Scientist: Which surface of the target, a DUF2508 family protein from Chengkuizengella, does this antibody Fv cover?

Colleague: A mostly helical face, with exposed aromatic and aliphatic side chains bordered by glutamates and lysines. Every structure and binding effect we discuss is computed, not measured.

Scientist: The target sequence is: MTSIQQYLSKFSSNAIDHDELLINEEVEKAKNDWIAAGEKFNYAVDKDEIDFAIFSWEAAEKRYEMLLRQAKELQITKLKK

The starting design is: VH: EVQLQQSGAELVKPGASVKLSCTASGFTSTIFLAHWVKQRPEQGLEWIGRILPYSGYTKYDPKFQGKATITADTSSNSAYLQLSSLTSEDTAVYYCSRSIAMGALEYWGQGTLVTVSA VL: DIQMTQSPSSLSASLGGKVTITCKASQDIDNLLAWYQHKPGKGPRLLIHYASNLQPGIPSRFSGSGSGRDYSFSISNLEPEDIATYYCLQLGPIPTFGGGTKLEIK

Structure prediction before any mutation:
Amino acid sequence: MTSIQQYLSKFSSNAIDHDELLINEEVEKAKNDWIAAGEKFNYAVDKDEIDFAIFSWEAAEKRYEMLLRQAKELQITKLKK
Amino acid sequence: EVQLQQSGAELVKPGASVKLSCTASGFTSTIFLAHWVKQRPEQGLEWIGRILPYSGYTKYDPKFQGKATITADTSSNSAYLQLSSLTSEDTAVYYCSRSIAMGALEYWGQGTLVTVSA
Amino acid sequence: DIQMTQSPSSLSASLGGKVTITCKASQDIDNLLAWYQHKPGKGPRLLIHYASNLQPGIPSRFSGSGSGRDYSFSISNLEPEDIATYYCLQLGPIPTFGGGTKLEIK
């Protein structure tokens, strides 16, 4: 293996982990969005805001749960290889 | 004074269904999540699922999908747990609880014993 | 689904002593965790909210700490009424309980 191939092999190994890094970042962002939406829901006192807060929280929770499932599926796929 | 009052004990046969109720009083907020929790004899607590009565939005632990159905009636301040196709594994005490979003299960009912026996 | 590993499963301790119970999550849960006391014949009692926030009316000898995936719960100056089973609960989209810790006082 030449030194260039060893260098590219290192980047290829990092590229294999790239999907995990991307999904983990999306999971973390979705978690923080879910927490923020939940706080708005919990502090909403104006009836005009309550429906929007509930809808937003429900959507943020579904997105977070979806990304958690995708992260688990990616982990399972890597174990099969 | 806030209170969650659950329906009485149930003795049911395998294969049947049962519907448990949980009625709230003394709460000032109409916006909350209603939860159900299971405890089999000599076992720990298991979260079953919840409903947001305002919207009807439900969520279940996958282990209880198809077994449990959670509904609510805002006019009576009540939440319900229906268990279908009962087996001996469903013999347990069932608790209702309430929370805010992402909050702890703060208020609890007294529990309802369901016994599944031939 | 987030797994919670609670340790130990049982404890025996002396009156006036201190015990510590741990819960480890399979991923970072950002302090979205509660601690409960459960006695036979009663509904569970919320002791601690958001990992460390003591509920109103709960004695200060109960405490919680931790962050990320690792959380601890302690009881100091143990009293006879502390005989119970204790649970952590992670508060994600699908909440899950730890396996529980039975506390006995000898």

Numbering runs sequentially along each chain, not by an antibody scheme. How does the binder sit?

Colleague: The heavy-chain loops cover target Phe41, Ile50, Ile54 and Trp57, with salt bridges to Glu61 and Glu65. Heavy-chain CDR-H3 also reaches target Trp34 and Ile35, where it meets the light-chain loops lying over target Lys31 and Tyr64. This design is our initial baseline.

Scientist: In the first trial, will heavy-chain p.Ser55Asp/p.Tyr57Asn/p.Ala101Gly let the binder engage the target more strongly?

Colleague: No, about as strongly, by prediction. In CDR-H2, Asp55 trades a hydrogen bond with target Glu58 for a like-charge approach, and Asn57 keeps only the tyrosine's contact with Glu58. In CDR-H3, Gly101 gives up packing on target Gly38, Phe41 and Trp57. The contacts don't explain why these losses are tolerated. The baseline stays.

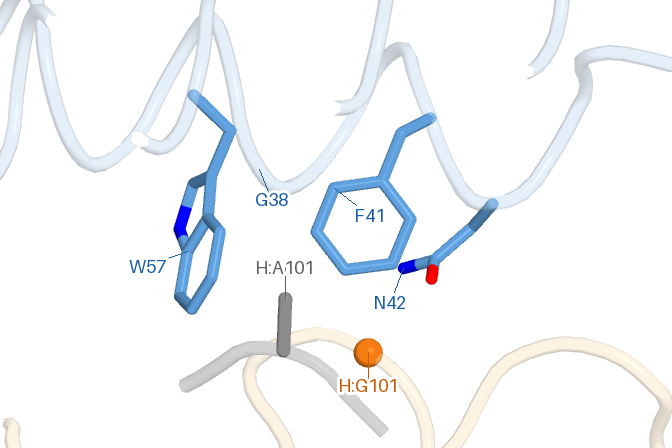
Heavy-chain p.Ala101Gly near target Gly38, Phe41, Asn42 and Trp57, with the old side chain gray, the new one orange and target residues blue. Only one of the repeated predictions is pictured each time, with dashes for its possible hydrogen bonds; the description keeps to bonds found in a majority of the models.

Scientist: In which direction does light-chain p.Asp28Asn shift affinity?

Colleague: Neither; predicted affinity is essentially unchanged, so we keep the aspartate. This CDR-L1 residue hydrogen-bonds to target Lys31 through the backbone, which asparagine does equally well.

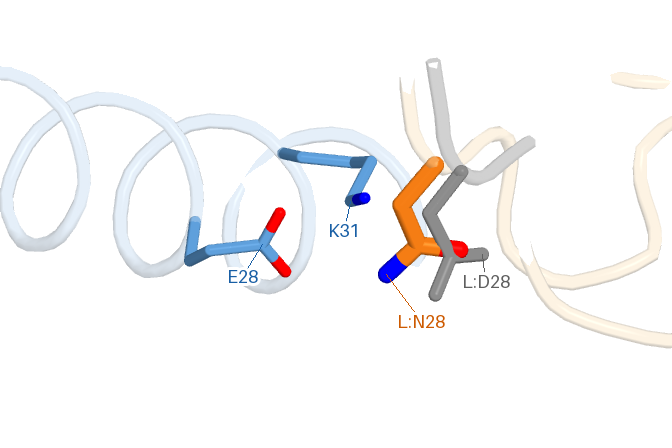
Light-chain p.Asp28Asn beside target Glu28 and Lys31.

Scientist: Is binding impaired by heavy-chain p.Lys59Ile?

Colleague: No, it's preserved in the model. The CDR-H2 lysine forms salt bridges with target Glu61 and Glu65, which isoleucine hardly reaches, while light-chain Ile2 gains contact with target Leu68. Those bridges seem dispensable, perhaps because water competes for them. The change isn't kept.

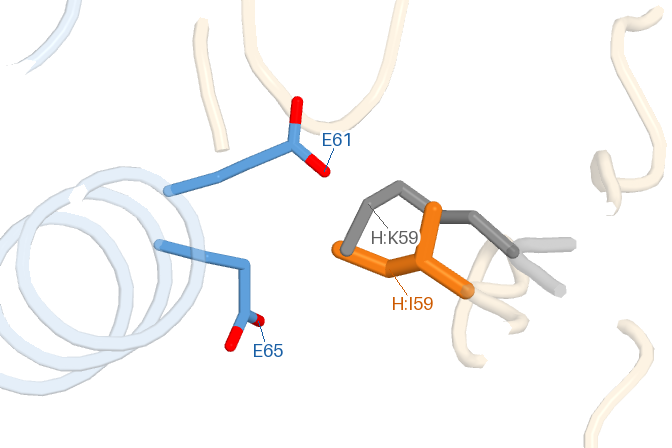
Heavy-chain p.Lys59Ile with target Glu61 and Glu65.

Scientist: Does light-chain p.Gly92Met hurt or help binding?

Colleague: It helps, according to the prediction. Glycine in CDR-L3 only grazes target Trp34, whereas methionine lies against Lys31, Trp34 and Tyr64. A flexible, nonpolar side chain probably suits those rings and the lysine's hydrocarbon stem, filling space that glycine leaves empty. This becomes the baseline.

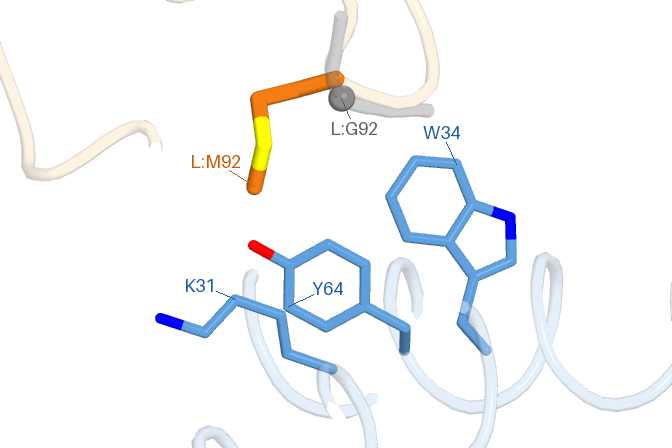
Light-chain p.Gly92Met with target Lys31, Trp34 and Tyr64.

Scientist: Is the binder worse than that baseline after light-chain p.Asp30Ser?

Colleague: No, it's expected to bind about the same. The CDR-L1 aspartate forms a salt bridge with target Lys31 but sits near the like-charged Glu28. Serine removes that repulsion and hydrogen-bonds to Lys31, while light-chain Asp28 takes over the bridge. Gains and losses may cancel, and the baseline stands.

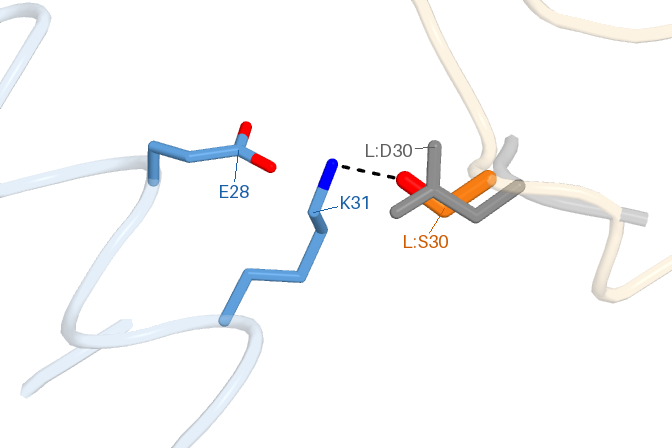
Light-chain p.Asp30Ser near target Glu28 and Lys31.

Scientist: Can you tell me whether heavy-chain p.Ile31Phe/p.Ile100Ser with light-chain p.Pro93His improves affinity?

Colleague: No, predicted affinity drops sharply. In CDR-H1, Ile31 rests on target Phe41, Ile50 and Ile54, but phenylalanine finds no lasting contact. In CDR-H3, Ser100 largely lets go of target Asn42. In CDR-L3, His93 touches target Glu65 and Leu68, losing the proline's hold on Trp34, Glu61 and Tyr64. Lost nonpolar packing is a plausible cause, though no single change can be blamed. All three are dropped.

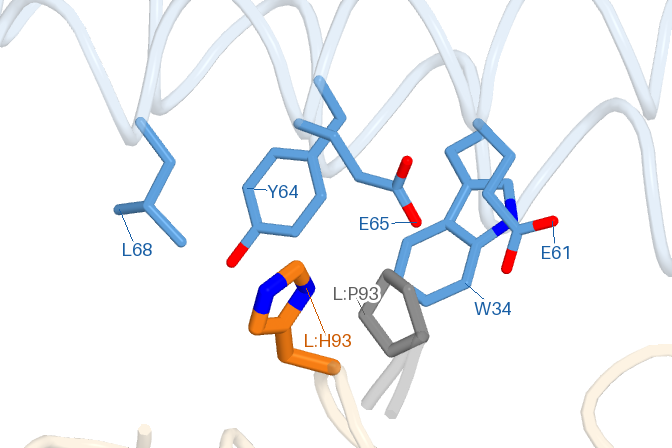
Light-chain p.Pro93His with target Trp34, Glu61, Tyr64, Glu65 and Leu68.

Scientist: Will heavy-chain p.Ala101Ile make the binder engage more strongly?

Colleague: No, the model has it binding about as strongly. Isoleucine retains the packing on target Phe41 and Trp57 but loses alanine's contact with Gly38 and its backbone hydrogen bond to Asn42. The site apparently accepts extra nonpolar bulk without rewarding it here, so alanine stays in the baseline.

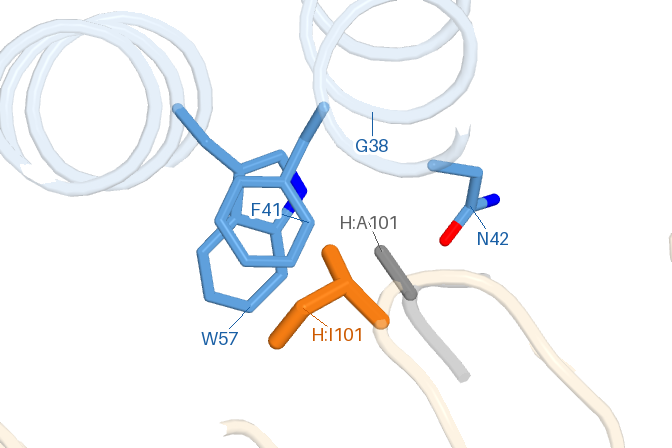
Heavy-chain p.Ala101Ile among target Gly38, Phe41, Asn42 and Trp57.

Scientist: Which way does affinity move with heavy-chain p.Tyr57Phe and light-chain p.Leu32Met/p.Leu91Met?

Colleague: Downward; predicted affinity falls. Without the hydroxyl, heavy-chain Phe57 cannot hydrogen-bond to target Glu61, and it also leaves target Trp57. Light-chain Met32, in CDR-L1, adds target Ile35 to its contact with Trp34, while Met91, in CDR-L3, only skims Trp34, as leucine does. This trial can't separate their effects, and none is kept.

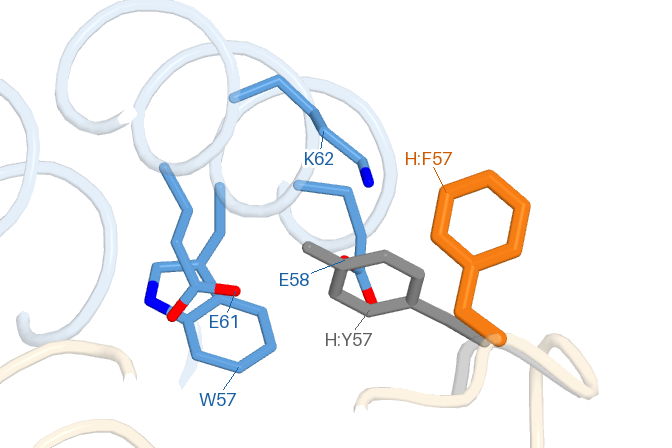
Heavy-chain p.Tyr57Phe with target Trp57, Glu58, Glu61 and Lys62.

Scientist: Does heavy-chain p.Tyr57Met impair binding?

Colleague: No, predicted binding is preserved, and the baseline is unchanged. Methionine stays against target Glu58 but loses the Glu61 hydrogen bond and the contact with target Trp57, which heavy-chain Arg50 now packs against. Phenylalanine loses the same contacts, so suspicion for the previous drop shifts toward the light-chain changes.

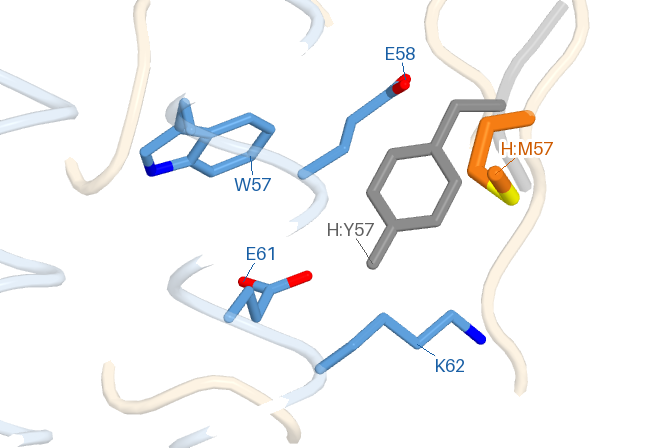
Heavy-chain p.Tyr57Met with target Trp57, Glu58, Glu61 and Lys62.

Scientist: Would heavy-chain p.Tyr54Arg help or hurt?

Colleague: Neither, in the prediction. This CDR-H2 tyrosine lies on target Ile50 and Ile54 and hydrogen-bonds to Asp51. Arginine covers the same isoleucines and makes a salt bridge with Asp51. It seems an even exchange, as both offer a carbon-rich body and a polar tip. The baseline keeps tyrosine.

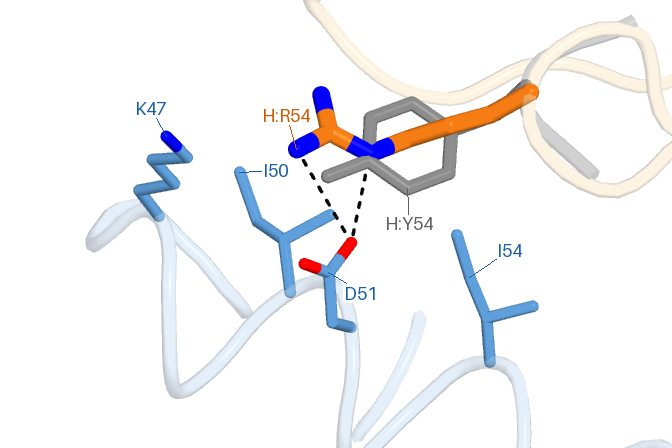
Heavy-chain p.Tyr54Arg with target Lys47, Ile50, Asp51 and Ile54.

Scientist: Does light-chain p.Leu91Phe leave a worse binder than the baseline?

Colleague: Yes, it's predicted to bind worse, and we discard it. Both residues scarcely meet target Trp34, so direct contacts don't explain the loss. Methionine here also appears in a weaker design, suggesting that leucine may support the shape of the binder's own loops.

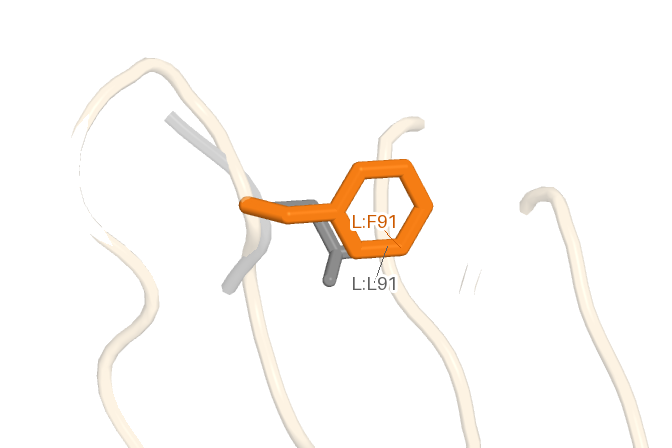
Light-chain p.Leu91Phe, with no target residue near enough to draw.

Scientist: Does affinity improve with heavy-chain p.Tyr54Ile/p.Ala101Ile plus light-chain p.Asp30Ser?

Colleague: Yes, predicted affinity improves, and all three enter the baseline. Heavy-chain Ile54 contacts only target Ile54, giving up Ile50 and Asp51. Heavy-chain Ile101 now fits against target Gly38, Phe41, Asn42 and Trp57 and keeps the backbone hydrogen bond to Asn42. Light-chain Ser30 again hydrogen-bonds to target Lys31. The latter two changes are each neutral alone, but p.Tyr54Ile has no trial of its own, so the gain could come from it or from the combination.

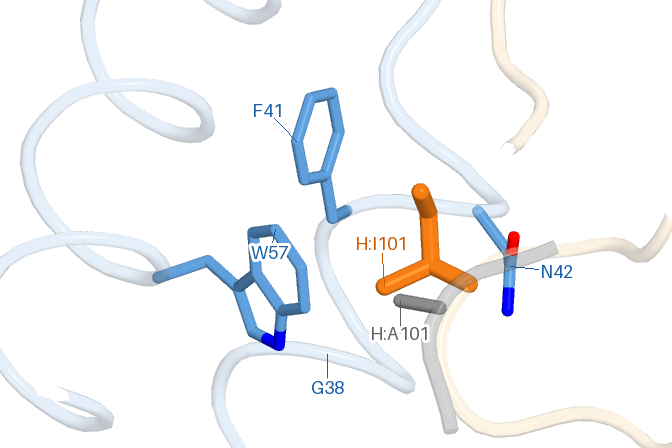
Heavy-chain p.Ala101Ile with target Gly38, Phe41, Asn42 and Trp57.

Scientist: Will heavy-chain p.Ile31Asn/p.Arg50Gln/p.Ile54Leu let it engage the target more strongly?

Colleague: No, far less strongly in the model. Asn31 keeps target Phe41 but loses Ile50. In CDR-H2, Gln50 forfeits the arginine's salt bridge with target Glu61 and most of its contact with Trp57. Leu54 still meets target Ile54. The first two look likelier to be costly, but neither is isolated. The baseline holds.

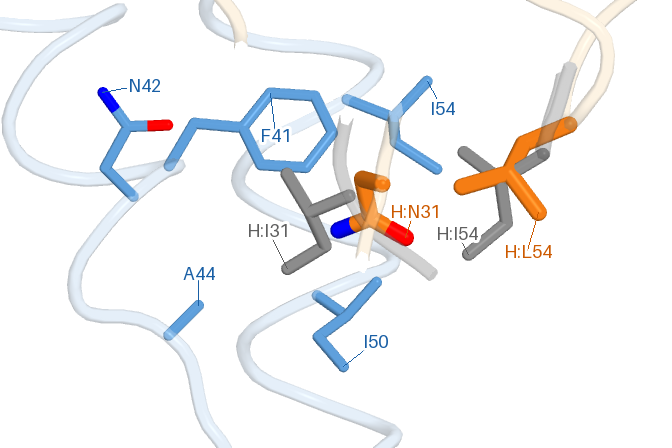
Heavy-chain p.Ile31Asn/p.Ile54Leu with target Phe41, Asn42, Ala44, Ile50 and Ile54.

Scientist: Predict how heavy-chain p.Arg50Asn/p.Lys59Tyr/p.Ile101Ser shifts affinity.

Colleague: Steeply downward is the prediction, so the baseline remains. The complex can't be placed reliably, which leaves the new contacts unknown. The changes remove both positive charges facing target Glu61, along with the nonpolar side chain against Phe41 and Trp57. Replacing heavy-chain Lys59 alone with isoleucine is tolerated, but losing all these together may be too much.

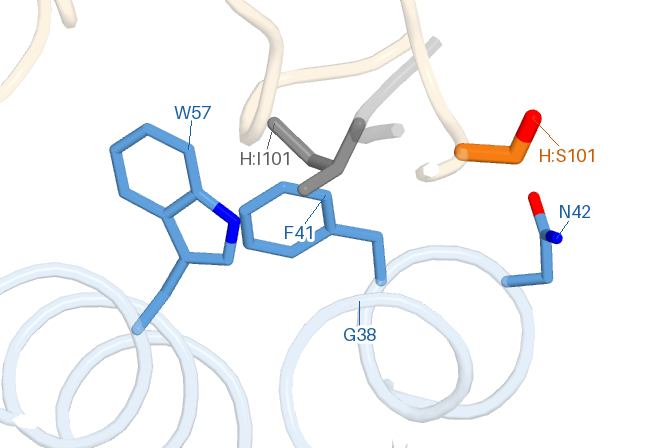
Heavy-chain p.Ile101Ser with target Gly38, Phe41, Asn42 and Trp57.

Scientist: Is binding impaired by heavy-chain p.Ile101Asp?

Colleague: Yes, severely, in the prediction. Aspartate holds none of isoleucine's contacts with target Gly38, Phe41, Asn42 and Trp57. Heavy-chain Leu52 also leaves target Phe41, and heavy-chain Ile100 leaves Asn42. Since glycine, alanine and isoleucine are all accommodated, the likely problem is the cost of burying a charge between aromatic rings. Isoleucine stays.

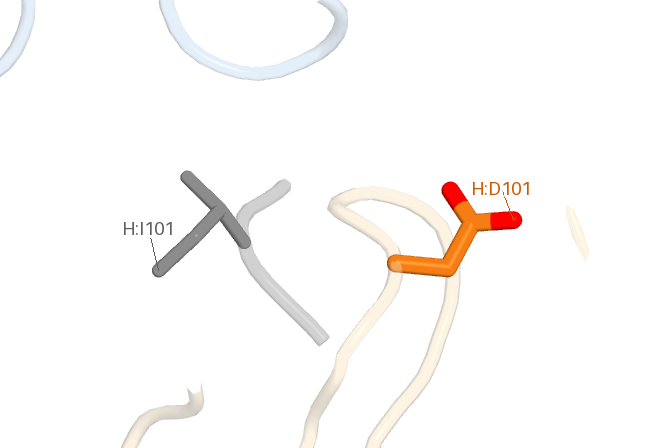
Heavy-chain p.Ile101Asp, with the old binder laid onto the new pose and no target residue near enough to draw.

Scientist: Say whether heavy-chain p.Leu52Ala hurts or helps.

Colleague: It hurts predicted binding and isn't adopted. The CDR-H2 leucine spans target Phe41 and Trp57, while alanine merely brushes target Ile54 and Glu58. Heavy-chain Tyr57 slips off target Trp57 too. The short side chain probably leaves a gap over the aromatic patch.

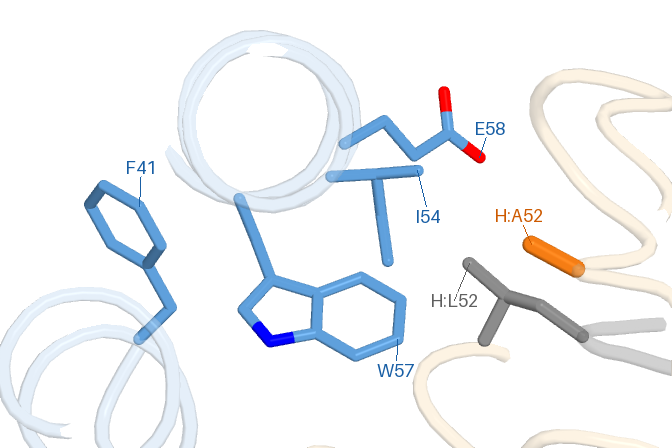
Heavy-chain p.Leu52Ala with target Phe41, Ile54, Trp57 and Glu58.

Scientist: Is it a worse binder than the baseline after light-chain p.Ile29Arg?

Colleague: No, it's predicted to bind better, and the change is kept. The CDR-L1 isoleucine has no consistent target contact, but arginine reaches out to hydrogen-bond with target Tyr64, despite nearing the like-charged Lys31. Light-chain Asp28 gains a backbone hydrogen bond to Lys31, Met92 trades target Tyr64 for Ile35, and Pro93 picks up Leu68. The benefit may come from this resettling as well as the arginine's own bond.

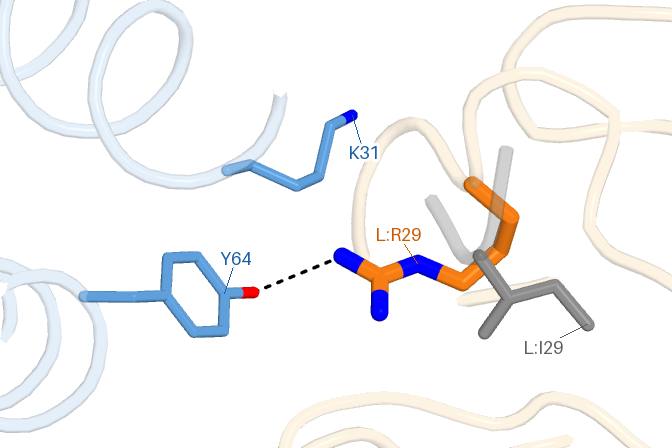
Light-chain p.Ile29Arg with target Lys31 and Tyr64.

Scientist: Which design comes out best overall?

Colleague: That one, carrying heavy-chain p.Tyr54Ile/p.Ala101Ile and light-chain p.Ile29Arg/p.Asp30Ser/p.Gly92Met. It is predicted to bind far better than the start, with a confidently modelled interface.

Its sequence is: VH: EVQLQQSGAELVKPGASVKLSCTASGFTSTIFLAHWVKQRPEQGLEWIGRILPISGYTKYDPKFQGKATITADTSSNSAYLQLSSLTSEDTAVYYCSRSIIMGALEYWGQGTLVTVSA VL: DIQMTQSPSSLSASLGGKVTITCKASQDRSNLLAWYQHKPGKGPRLLIHYASNLQPGIPSRFSGSGSGRDYSFSISNLEPEDIATYYCLQLMPIPTFGGGTKLEIK

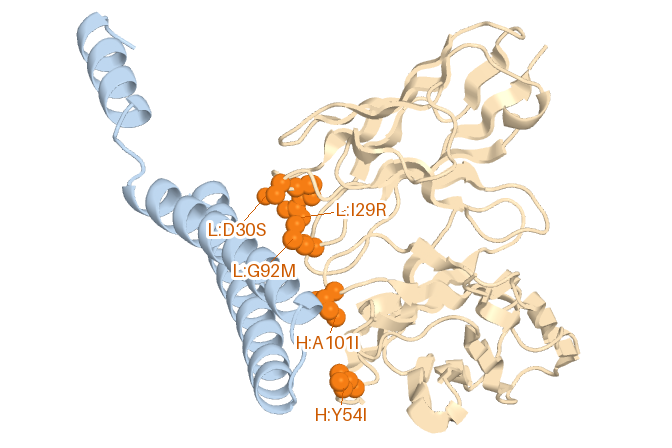
The whole final complex, with the target pale blue, the binder pale orange and side chains that differ from the start as orange spheres.

Scientist: So what does this target want from a binder?

Colleague: The predictions favor nonpolar cover over target Phe41 and Trp57, with leucine at heavy-chain 52 and a nonpolar residue such as isoleucine at 101. They also support keeping heavy-chain Ile31 against target Phe41 and Ile50, and heavy-chain Arg50 against Trp57 and Glu61, although those are only replaced alongside other changes.

On the light-chain side, they favor side chains long enough to reach unused surface: methionine at 92 over target Lys31 and Trp34, and arginine at 29 toward Tyr64. Heavy-chain 54, 57 and 59 and light-chain 28 and 30 look more forgiving, each giving up or exchanging a polar interaction or charge at little predicted cost.

The changes they disfavor are putting a negative charge at heavy-chain 101, trimming heavy-chain Leu52 to alanine, stripping both positive charges from opposite target Glu61 while making 101 polar, and replacing light-chain Leu91, which seems to matter despite hardly contacting the target.